# Reading a nanobody's interface with TnpV, mutation by mutation

The target is the TnpV protein from Negativicutes.

Target sequence: MNSKTNIDVETKYFGGMASIRRQYLKEVKPELWKELVESGEAAAYLERFEEEYSEKFSRMENRMLEKEGILGHPAPGMDWYTWMTRCTQIHEQVREILSAEIQS

Starting nanobody, numbered sequentially along the chain: QVKLQQSGGGLVQPGGSLRLSCAASESISSSYRVGWYRQAPGNQRELVATINSDGYIYYADSVKGRFTISRDNAKNTVYLQMNNLEPGDTAVYYCNLFLRSFVSGFSNYWGQGTQVTVSS

Modelled complex:
Amino acid sequence: MNSKTNIDVETKYFGGMASIRRQYLKEVKPELWKELVESGEAAAYLERFEEEYSEKFSRMENRMLEKEGILGHPAPGMDWYTWMTRCTQIHEQVREILSAEIQS
Amino acid sequence: QVKLQQSGGGLVQPGGSLRLSCAASESISSSYRVGWYRQAPGNQRELVATINSDGYIYYADSVKGRFTISRDNAKNTVYLQMNNLEPGDTAVYYCNLFLRSFVSGFSNYWGQGTQVTVSS
Repeated sequence: MNSKTNIDVETKYFGGMASIRRQYLKEVKPELWKELVESGEAAAYLERFEEEYSEKFSRMENRMLEKEGILGHPAPGMDWYTWMTRCTQIHEQVREILSAEIQS
Repeated sequence: QVKLQQSGGGLVQPGGSLRLSCAASESISSSYRVGWYRQAPGNQRELVATINSDGYIYYADSVKGRFTISRDNAKNTVYLQMNNLEPGDTAVYYCNLFLRSFVSGFSNYWGQGTQVTVSS
């Protein structure tokens, strides 16, 4: 077995969400992680995971911003500081939701 | 850690034009939002124009049709072309780079400010 196969999946950067998922599996579901590594599927799993959750993050954030009429611009009568603050709050809410989902 | 270096301001007569530049020390291609703000003496800072991550552009009503925001990701630079300048456009102009990251959250970076003076 060459070092690329094992070292890559344990330390390679697949993205921020995949990193959280990998750590969760290693700590909370070690038998599943071991199975993914031993079957050679861990890299593909993490790559797919990052791609799917990155898309979900964008969709969820945009949907929430659209509901408030602030996607890409302030709502009518909204000053820029309020707009920036609200976008930040929505971003943080989506991060919290997805972080919990990634670690379950 | 991102530094924003502004240039291109100055003194101009009403009806004139200026182009402001804001060069970032790192790639801006993944930025969530880039924008220009301004602050005149005695006033609060106000939004001028922004480019969203999906390319949507917003202008404040006071500058629509006169100002154009753009960016060149290859040069890590944001621009503000200001045409038909009026005395009311006199202000310090600030560029802003808003980054977001799932892991580290968000960060706002501000340029040092560029004076634009439209004298009668």

All structures and binding outcomes here are predictions from modeled complexes, with nothing measured in the lab.

## 1. Would Y56R, Y58I and F106M strengthen how the binder grips the target?

No, the predicted grip weakens. In the starting design, our first baseline, the binder's CDR2 residues Y56 and Y58 rest on the target loop spanning G72, H73 and P74, while F106 in CDR3 lies against target T88 and E92. The variant loses all three aromatic rings and cannot be placed reliably, so no single mutation can be blamed.

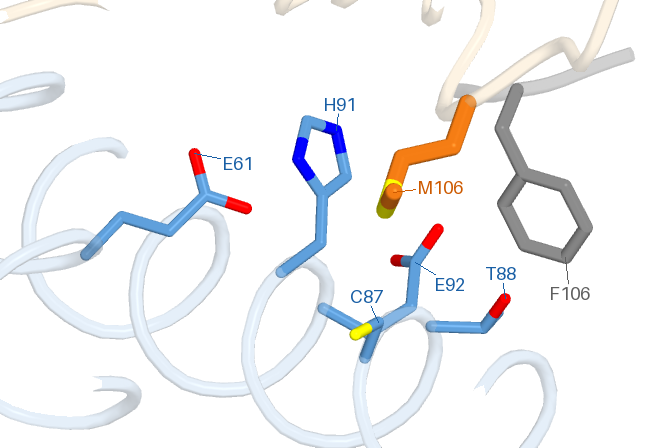
F106M near target T88, H91 and E92, with the old side chain in gray, the new one in orange and target residues in blue. These views use one predicted model apiece and draw its polar contacts as dashes; some don't hold up in repeat predictions, and the text doesn't count them.

## 2. Does S107T weaken or strengthen binding?

It weakens predicted binding. S107, in the binder's CDR3, has no lasting contact with the target, and the threonine variant has no dependable pose. The added branch might disturb the loop's shape, but the contacts offer no explanation.

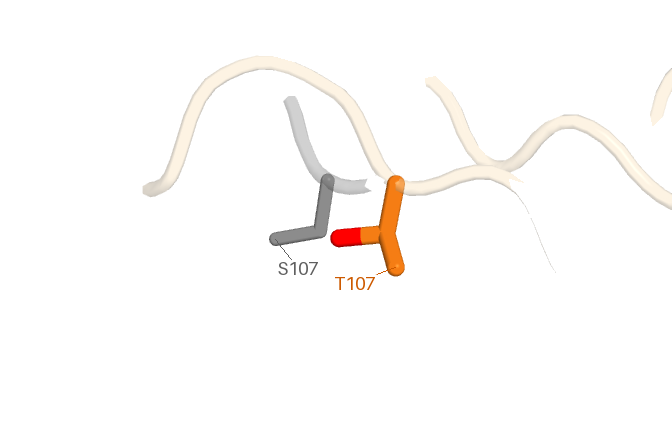
S107T, with no target residue close enough to draw.

## 3. Is the interaction likely to be reinforced by Y32I, N52L and F102R?

No, it is likely undermined, and the modeled pose becomes uncertain. The binder's Y32 (CDR1) and N52 (CDR2) only graze the target, but F102 in CDR3 nestles among target M17, I20, F57, R95, L98, S99 and I102. Putting a charged arginine into that largely hydrophobic pocket, beside another arginine, is a plausible cause, though it is not tested alone.

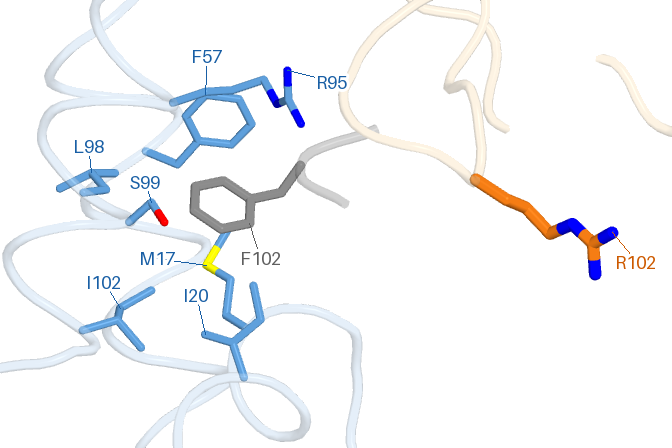
F102R laid onto the baseline pose, among target M17, I20, F57, R95, L98 and I102.

## 4. Would N108V tighten the binder's hold?

No, the modeled hold loosens. N108 in the binder's CDR3 just brushes target M84. Valine might seem a natural neighbor for methionine, yet the variant settles into no clear pose, and so faint a contact says little about why.

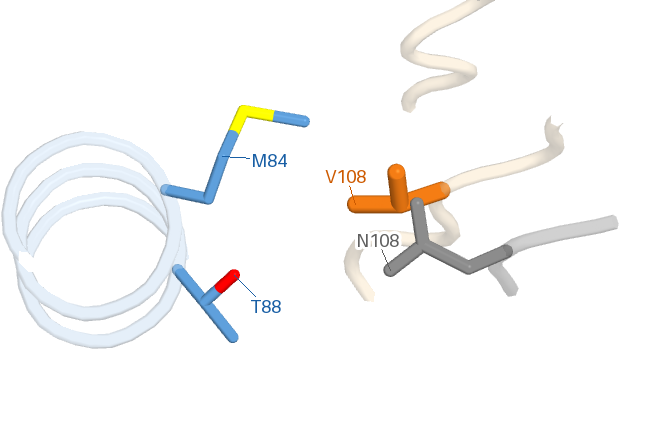
N108V near target M84 and T88.

## 5. Do R33A, Y58A and G105L weaken or strengthen binding?

Together they weaken it in the model, leaving the binder's placement unresolved. The alanines remove side chains that lean on the target: R33 in CDR1 on target W83, and Y58 on target H73 and P74. Leucine meanwhile adds bulk in CDR3, where G105 skims target H91, E92 and R95. Lost packing or new crowding could be responsible.

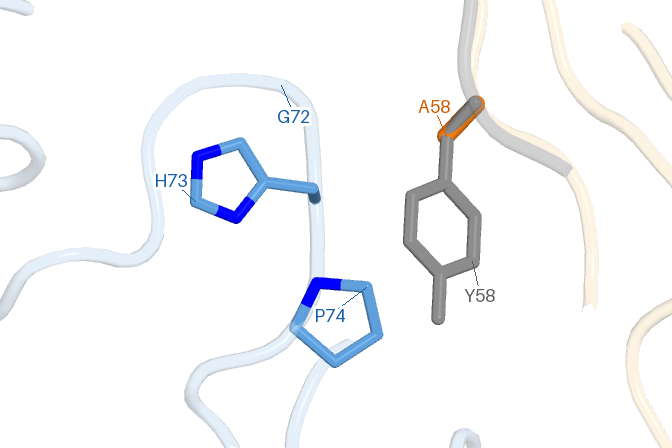
Y58A laid onto the baseline pose, beside target G72, H73 and P74.

## 6. Is F102L likely to reinforce the interaction?

No, it probably undermines it, and no trustworthy pose emerges. This time the binder's pocket residue changes alone and stays hydrophobic. That suggests greasiness is not enough: the space lined by target M17, I20, F57 and L98 seems to need the size and flat face of phenylalanine.

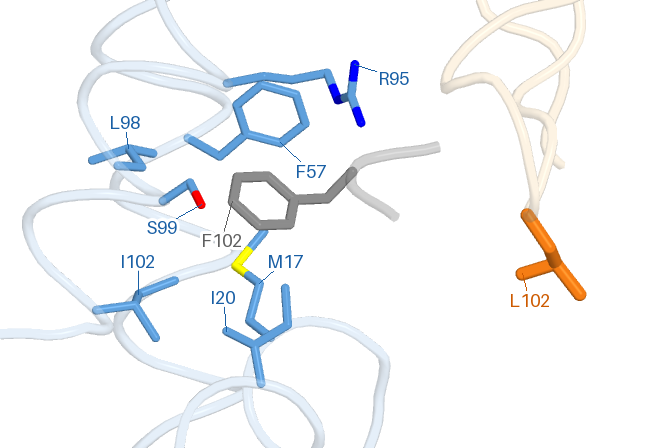
F102L laid onto the baseline pose, among target M17, I20, F57, R95, L98 and I102.

## 7. Would F106Y strengthen the grip?

Yes, predicted binding strengthens. The binder's F106 lies against target T88 and E92, and tyrosine keeps only the T88 contact, so the contacts do not account for the gain. A ring tipped with a hydroxyl may simply suit this partly polar surface better. F106Y joins the baseline.

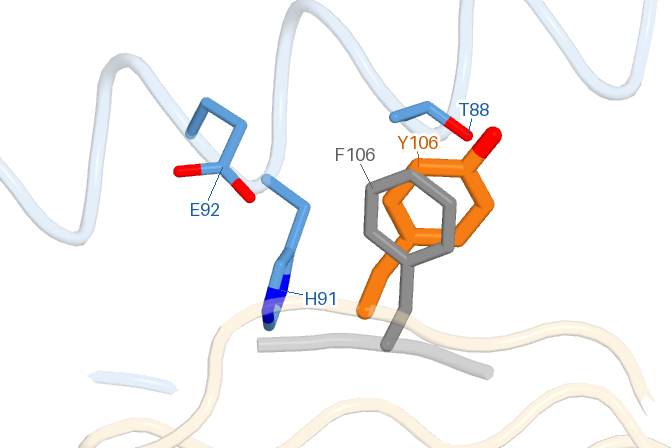
F106Y beside target T88, H91 and E92.

## 8. Does S101I weaken or strengthen binding?

It weakens predicted binding sharply. The binder's S101 makes only glancing contact with target H91 and R95, but it sits between two CDR3 anchors, R100 and F102. The variant has no reliable pose, perhaps because bulky, branched isoleucine distorts the turn that presents them.

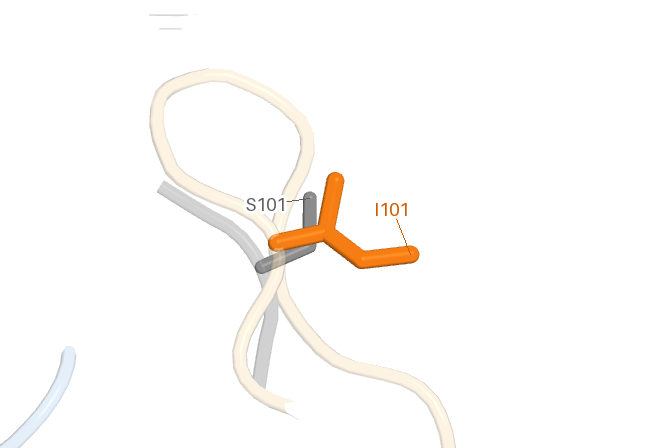
S101I, with no target residue near enough to show.

## 9. Are R33I, N52L and F102L likely to reinforce the interaction?

No, they are likely to undermine it severely, and the pose is lost. In this baseline, the binder's R33 brushes target W83 and C87, and N52 brushes target L71 and G72. F102L removes the ring from the pocket and was already unfavorable alone on the starting design. What the other two mutations contribute cannot be separated out.

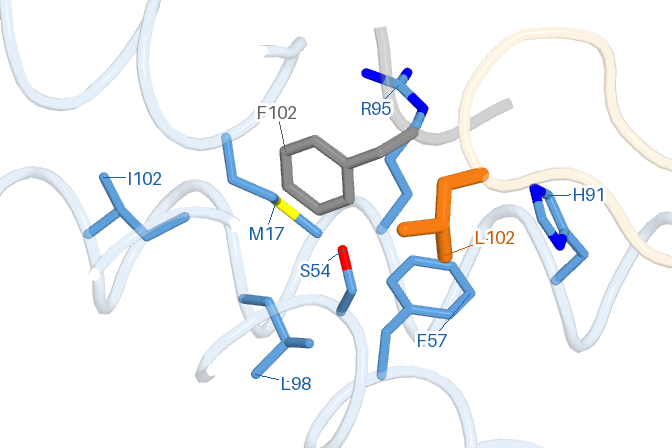
F102L among target M17, F57, H91, R95, L98 and I102.

## 10. Would N108D give the binder a firmer grip?

No, the computed grip slackens, with no settled pose. Aspartate keeps roughly the shape of the binder's N108 but adds a negative charge near target M84. With valine also unfavorable, this position may prefer a neutral polar group, although its light contact leaves the reason open.

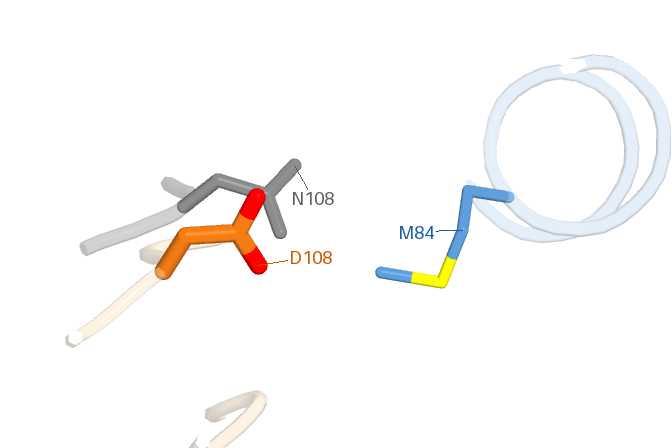
N108D near target M84.

## 11. Does D54N weaken or strengthen binding?

It greatly weakens predicted binding. D54, in the binder's CDR2, has no persistent target contact, and asparagine removes its charge while barely altering its shape. Even so, the variant cannot be positioned with confidence. The contacts do not explain this.

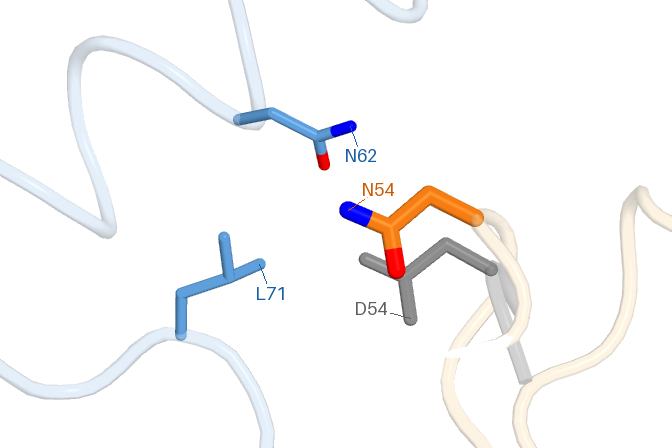
D54N with target N62 and L71.

## 12. Is the interaction likely to be reinforced by Y58F?

No, it is likely undermined. The binder's F58 rests on target H73 and P74 just as Y58 does, so the ring's packing survives. The missing hydroxyl seems to matter in this baseline, though no lost contact shows how.

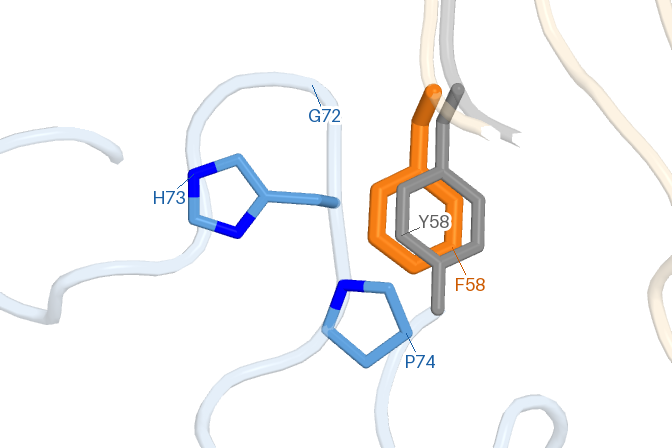
Y58F beside target G72, H73 and P74.

## 13. Would R33S, D54N and Y58F strengthen the binder's grip?

Yes, the predicted grip becomes much stronger. Locally, the mutations add no contacts: the binder's S33 gives up arginine's light touch on target W83 and C87, N54 remains uninvolved, and F58 keeps target H73 but loses P74.

Other contacts rearrange. In the binder's framework, Q44 meets target D79, and R45 trades packing on target W80 for a backbone-to-backbone hydrogen bond with it. In CDR3, R100 moves from target H91 to F57, and F102 loses its backbone hydrogen bond to target R95.

D54N and Y58F were each unfavorable alone, so it is tempting to think that shrinking R33 lets the binder reseat. R33S is never tested by itself, however, and the credit belongs to the combination. All three mutations enter the baseline.

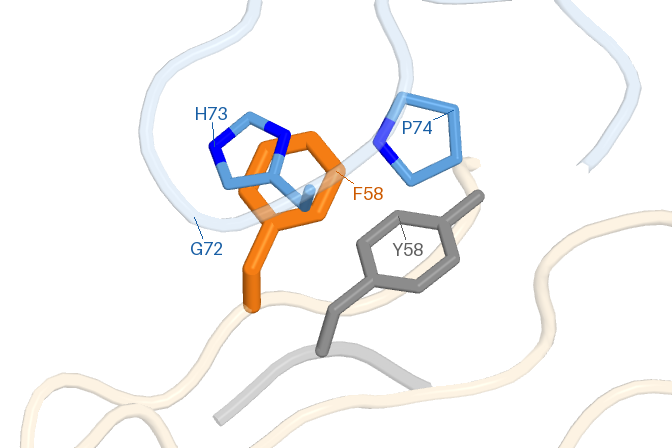
Y58F, one of this step's mutations, beside target G72, H73 and P74.

## 14. Does Y106E weaken or strengthen binding?

It weakens modeled binding drastically, leaving no credible pose. In the new baseline, the binder's Y106 hydrogen-bonds to target E61 and lies across target M84, C87 and T88. Glutamate discards the ring and brings a negative charge toward E61, so lost packing and repulsion may both contribute.

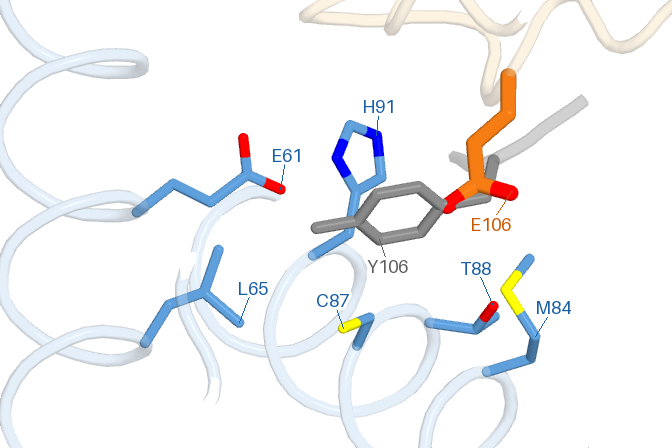
Y106E among target E61, M84, C87, T88 and H91.

## 15. Is N52D likely to reinforce the interaction?

No, it likely leaves things about as they are. Neither asparagine nor aspartate at this CDR2 position of the binder holds a steady target contact, which may be why the charge is tolerated. The baseline keeps N52.

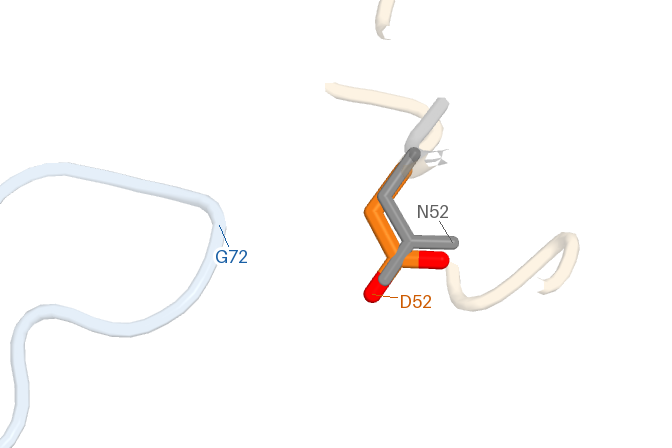
N52D near target G72.

## 16. Would Y56F, R100Q and F102H strengthen the grip?

No, the predicted grip becomes far weaker and the pose uncertain. The binder's Y56 no longer engages the target, but the other two positions do. R100 forms a salt bridge with target E61, which neutral glutamine cannot replace, and histidine puts a smaller, more polar ring into F102's hydrophobic pocket. Either change could be costly.

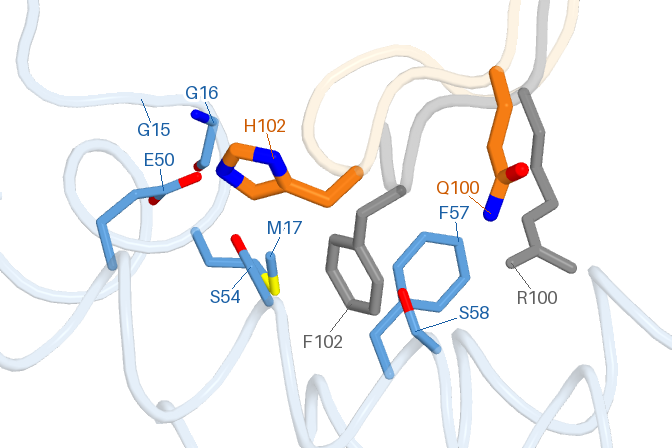
F102H and R100Q laid onto the baseline pose, near target G16, M17, F57 and S58.

## 17. Does Y106W weaken or strengthen binding?

It weakens predicted binding substantially, and the variant finds no stable placement. Tryptophan keeps the binder's position 106 aromatic, but it is bulkier and lacks the hydroxyl. It probably cannot both fit against target M84, C87 and T88 and reach target E61 as tyrosine does.

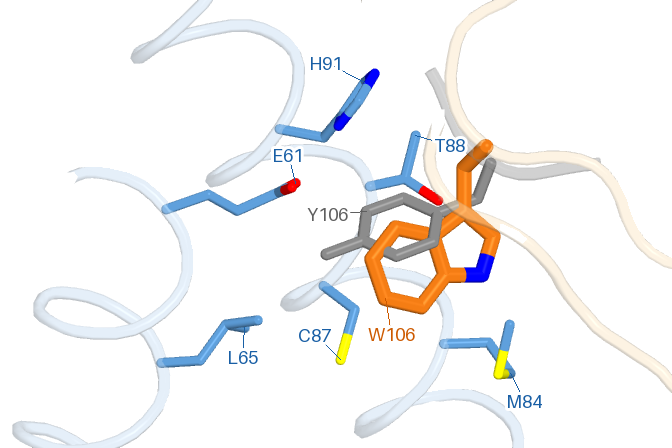
Y106W among target E61, M84, C87, T88 and H91.

## 18. Is the interaction likely to be reinforced by F98V?

Yes, it is likely reinforced. F98, near the start of the binder's CDR3, touches target W83, while the smaller valine touches both W83 and M84. The binder's Y32 also gains packing on target L65 and L71, plus a hydrogen bond to the backbone of target I70.

In exchange, the Q44 contact and R45 backbone bond from step 13 disappear, and R100 stops packing on target E61 while keeping the salt bridge. Removing bulk may let CDR1 settle closer to the target. F98V joins the baseline.

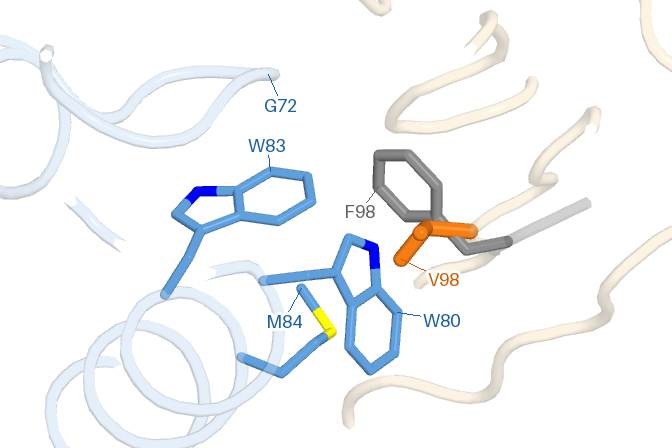
F98V beside target W80, W83 and M84.

## 19. Would R100A strengthen the binder's hold?

No, the predicted hold weakens dramatically. The binder's R100 lies against target F57, forms a salt bridge with target E61 and hydrogen-bonds to target N62. Alanine keeps none of this. Because it changes alone, the result points to the long, positively charged side chain as a major anchor.

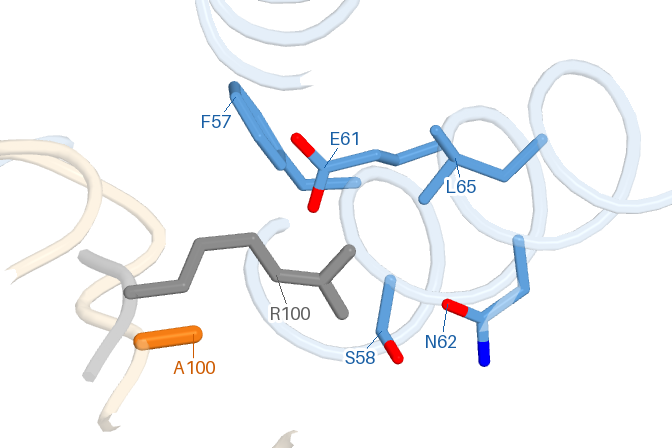
R100A facing target F57, S58, E61, N62 and L65.

## What this target wants from a binder

The best design is the baseline from step 18, carrying R33S, D54N, Y58F, F98V and F106Y. Its modeled interface is confident, and it is predicted to bind far better than the starting design.

Final sequence: QVKLQQSGGGLVQPGGSLRLSCAASESISSSYSVGWYRQAPGNQRELVATINSNGYIFYADSVKGRFTISRDNAKNTVYLQMNNLEPGDTAVYYCNLVLRSFVSGYSNYWGQGTQVTVSS

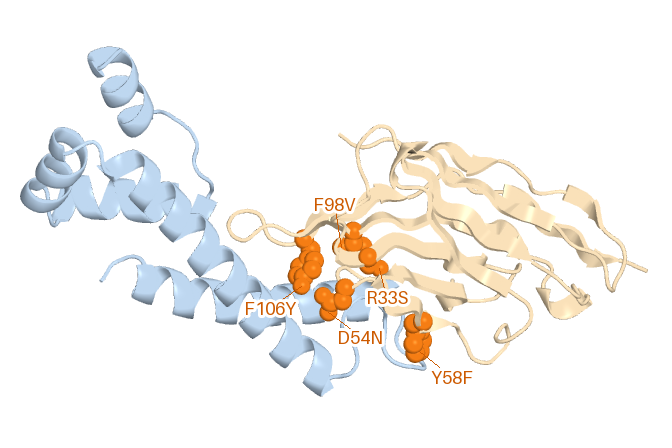
The final complex, with the target in pale blue, the binder in pale orange and side chains that differ from the start as orange spheres.

The predictions favor three CDR3 anchors against the target's helices. Binder position 102 suits phenylalanine, filling the pocket of target M17, I20, F57, R95, L98 and I102. Position 100 suits arginine, paired with target E61 and N62. Position 106 suits tyrosine, whose ring covers target M84, C87, T88 and H91 while its hydroxyl reaches E61. Backbone hydrogen bonds from the binder's S101, F102 and V103 to target H91 and R95 accompany these anchors.

Near target W83, the models favor a compact hydrophobic valine at binder position 98. In the final complex, the small S33 also touches W83 and hydrogen-bonds to the backbone of target G72, although its benefit is only seen together with N54 and F58. The binder's Y32 spreads across target L65, L71, W83 and C87 and hydrogen-bonds to the loop backbone at I70 and G72. Binder T50 and F58 meet target H73, while binder Y37, N96, N108 and W110 surround target W80.

The predictions argue against trimming R100, replacing F102 even with leucine, or putting glutamate or tryptophan at 106. They also favor leaving the binder's S101, S107 and N108 alone, however slight their contacts first appear. Finally, they caution against judging a mutation in only one setting, since D54N and Y58F each lower predicted binding alone yet both belong to the best design.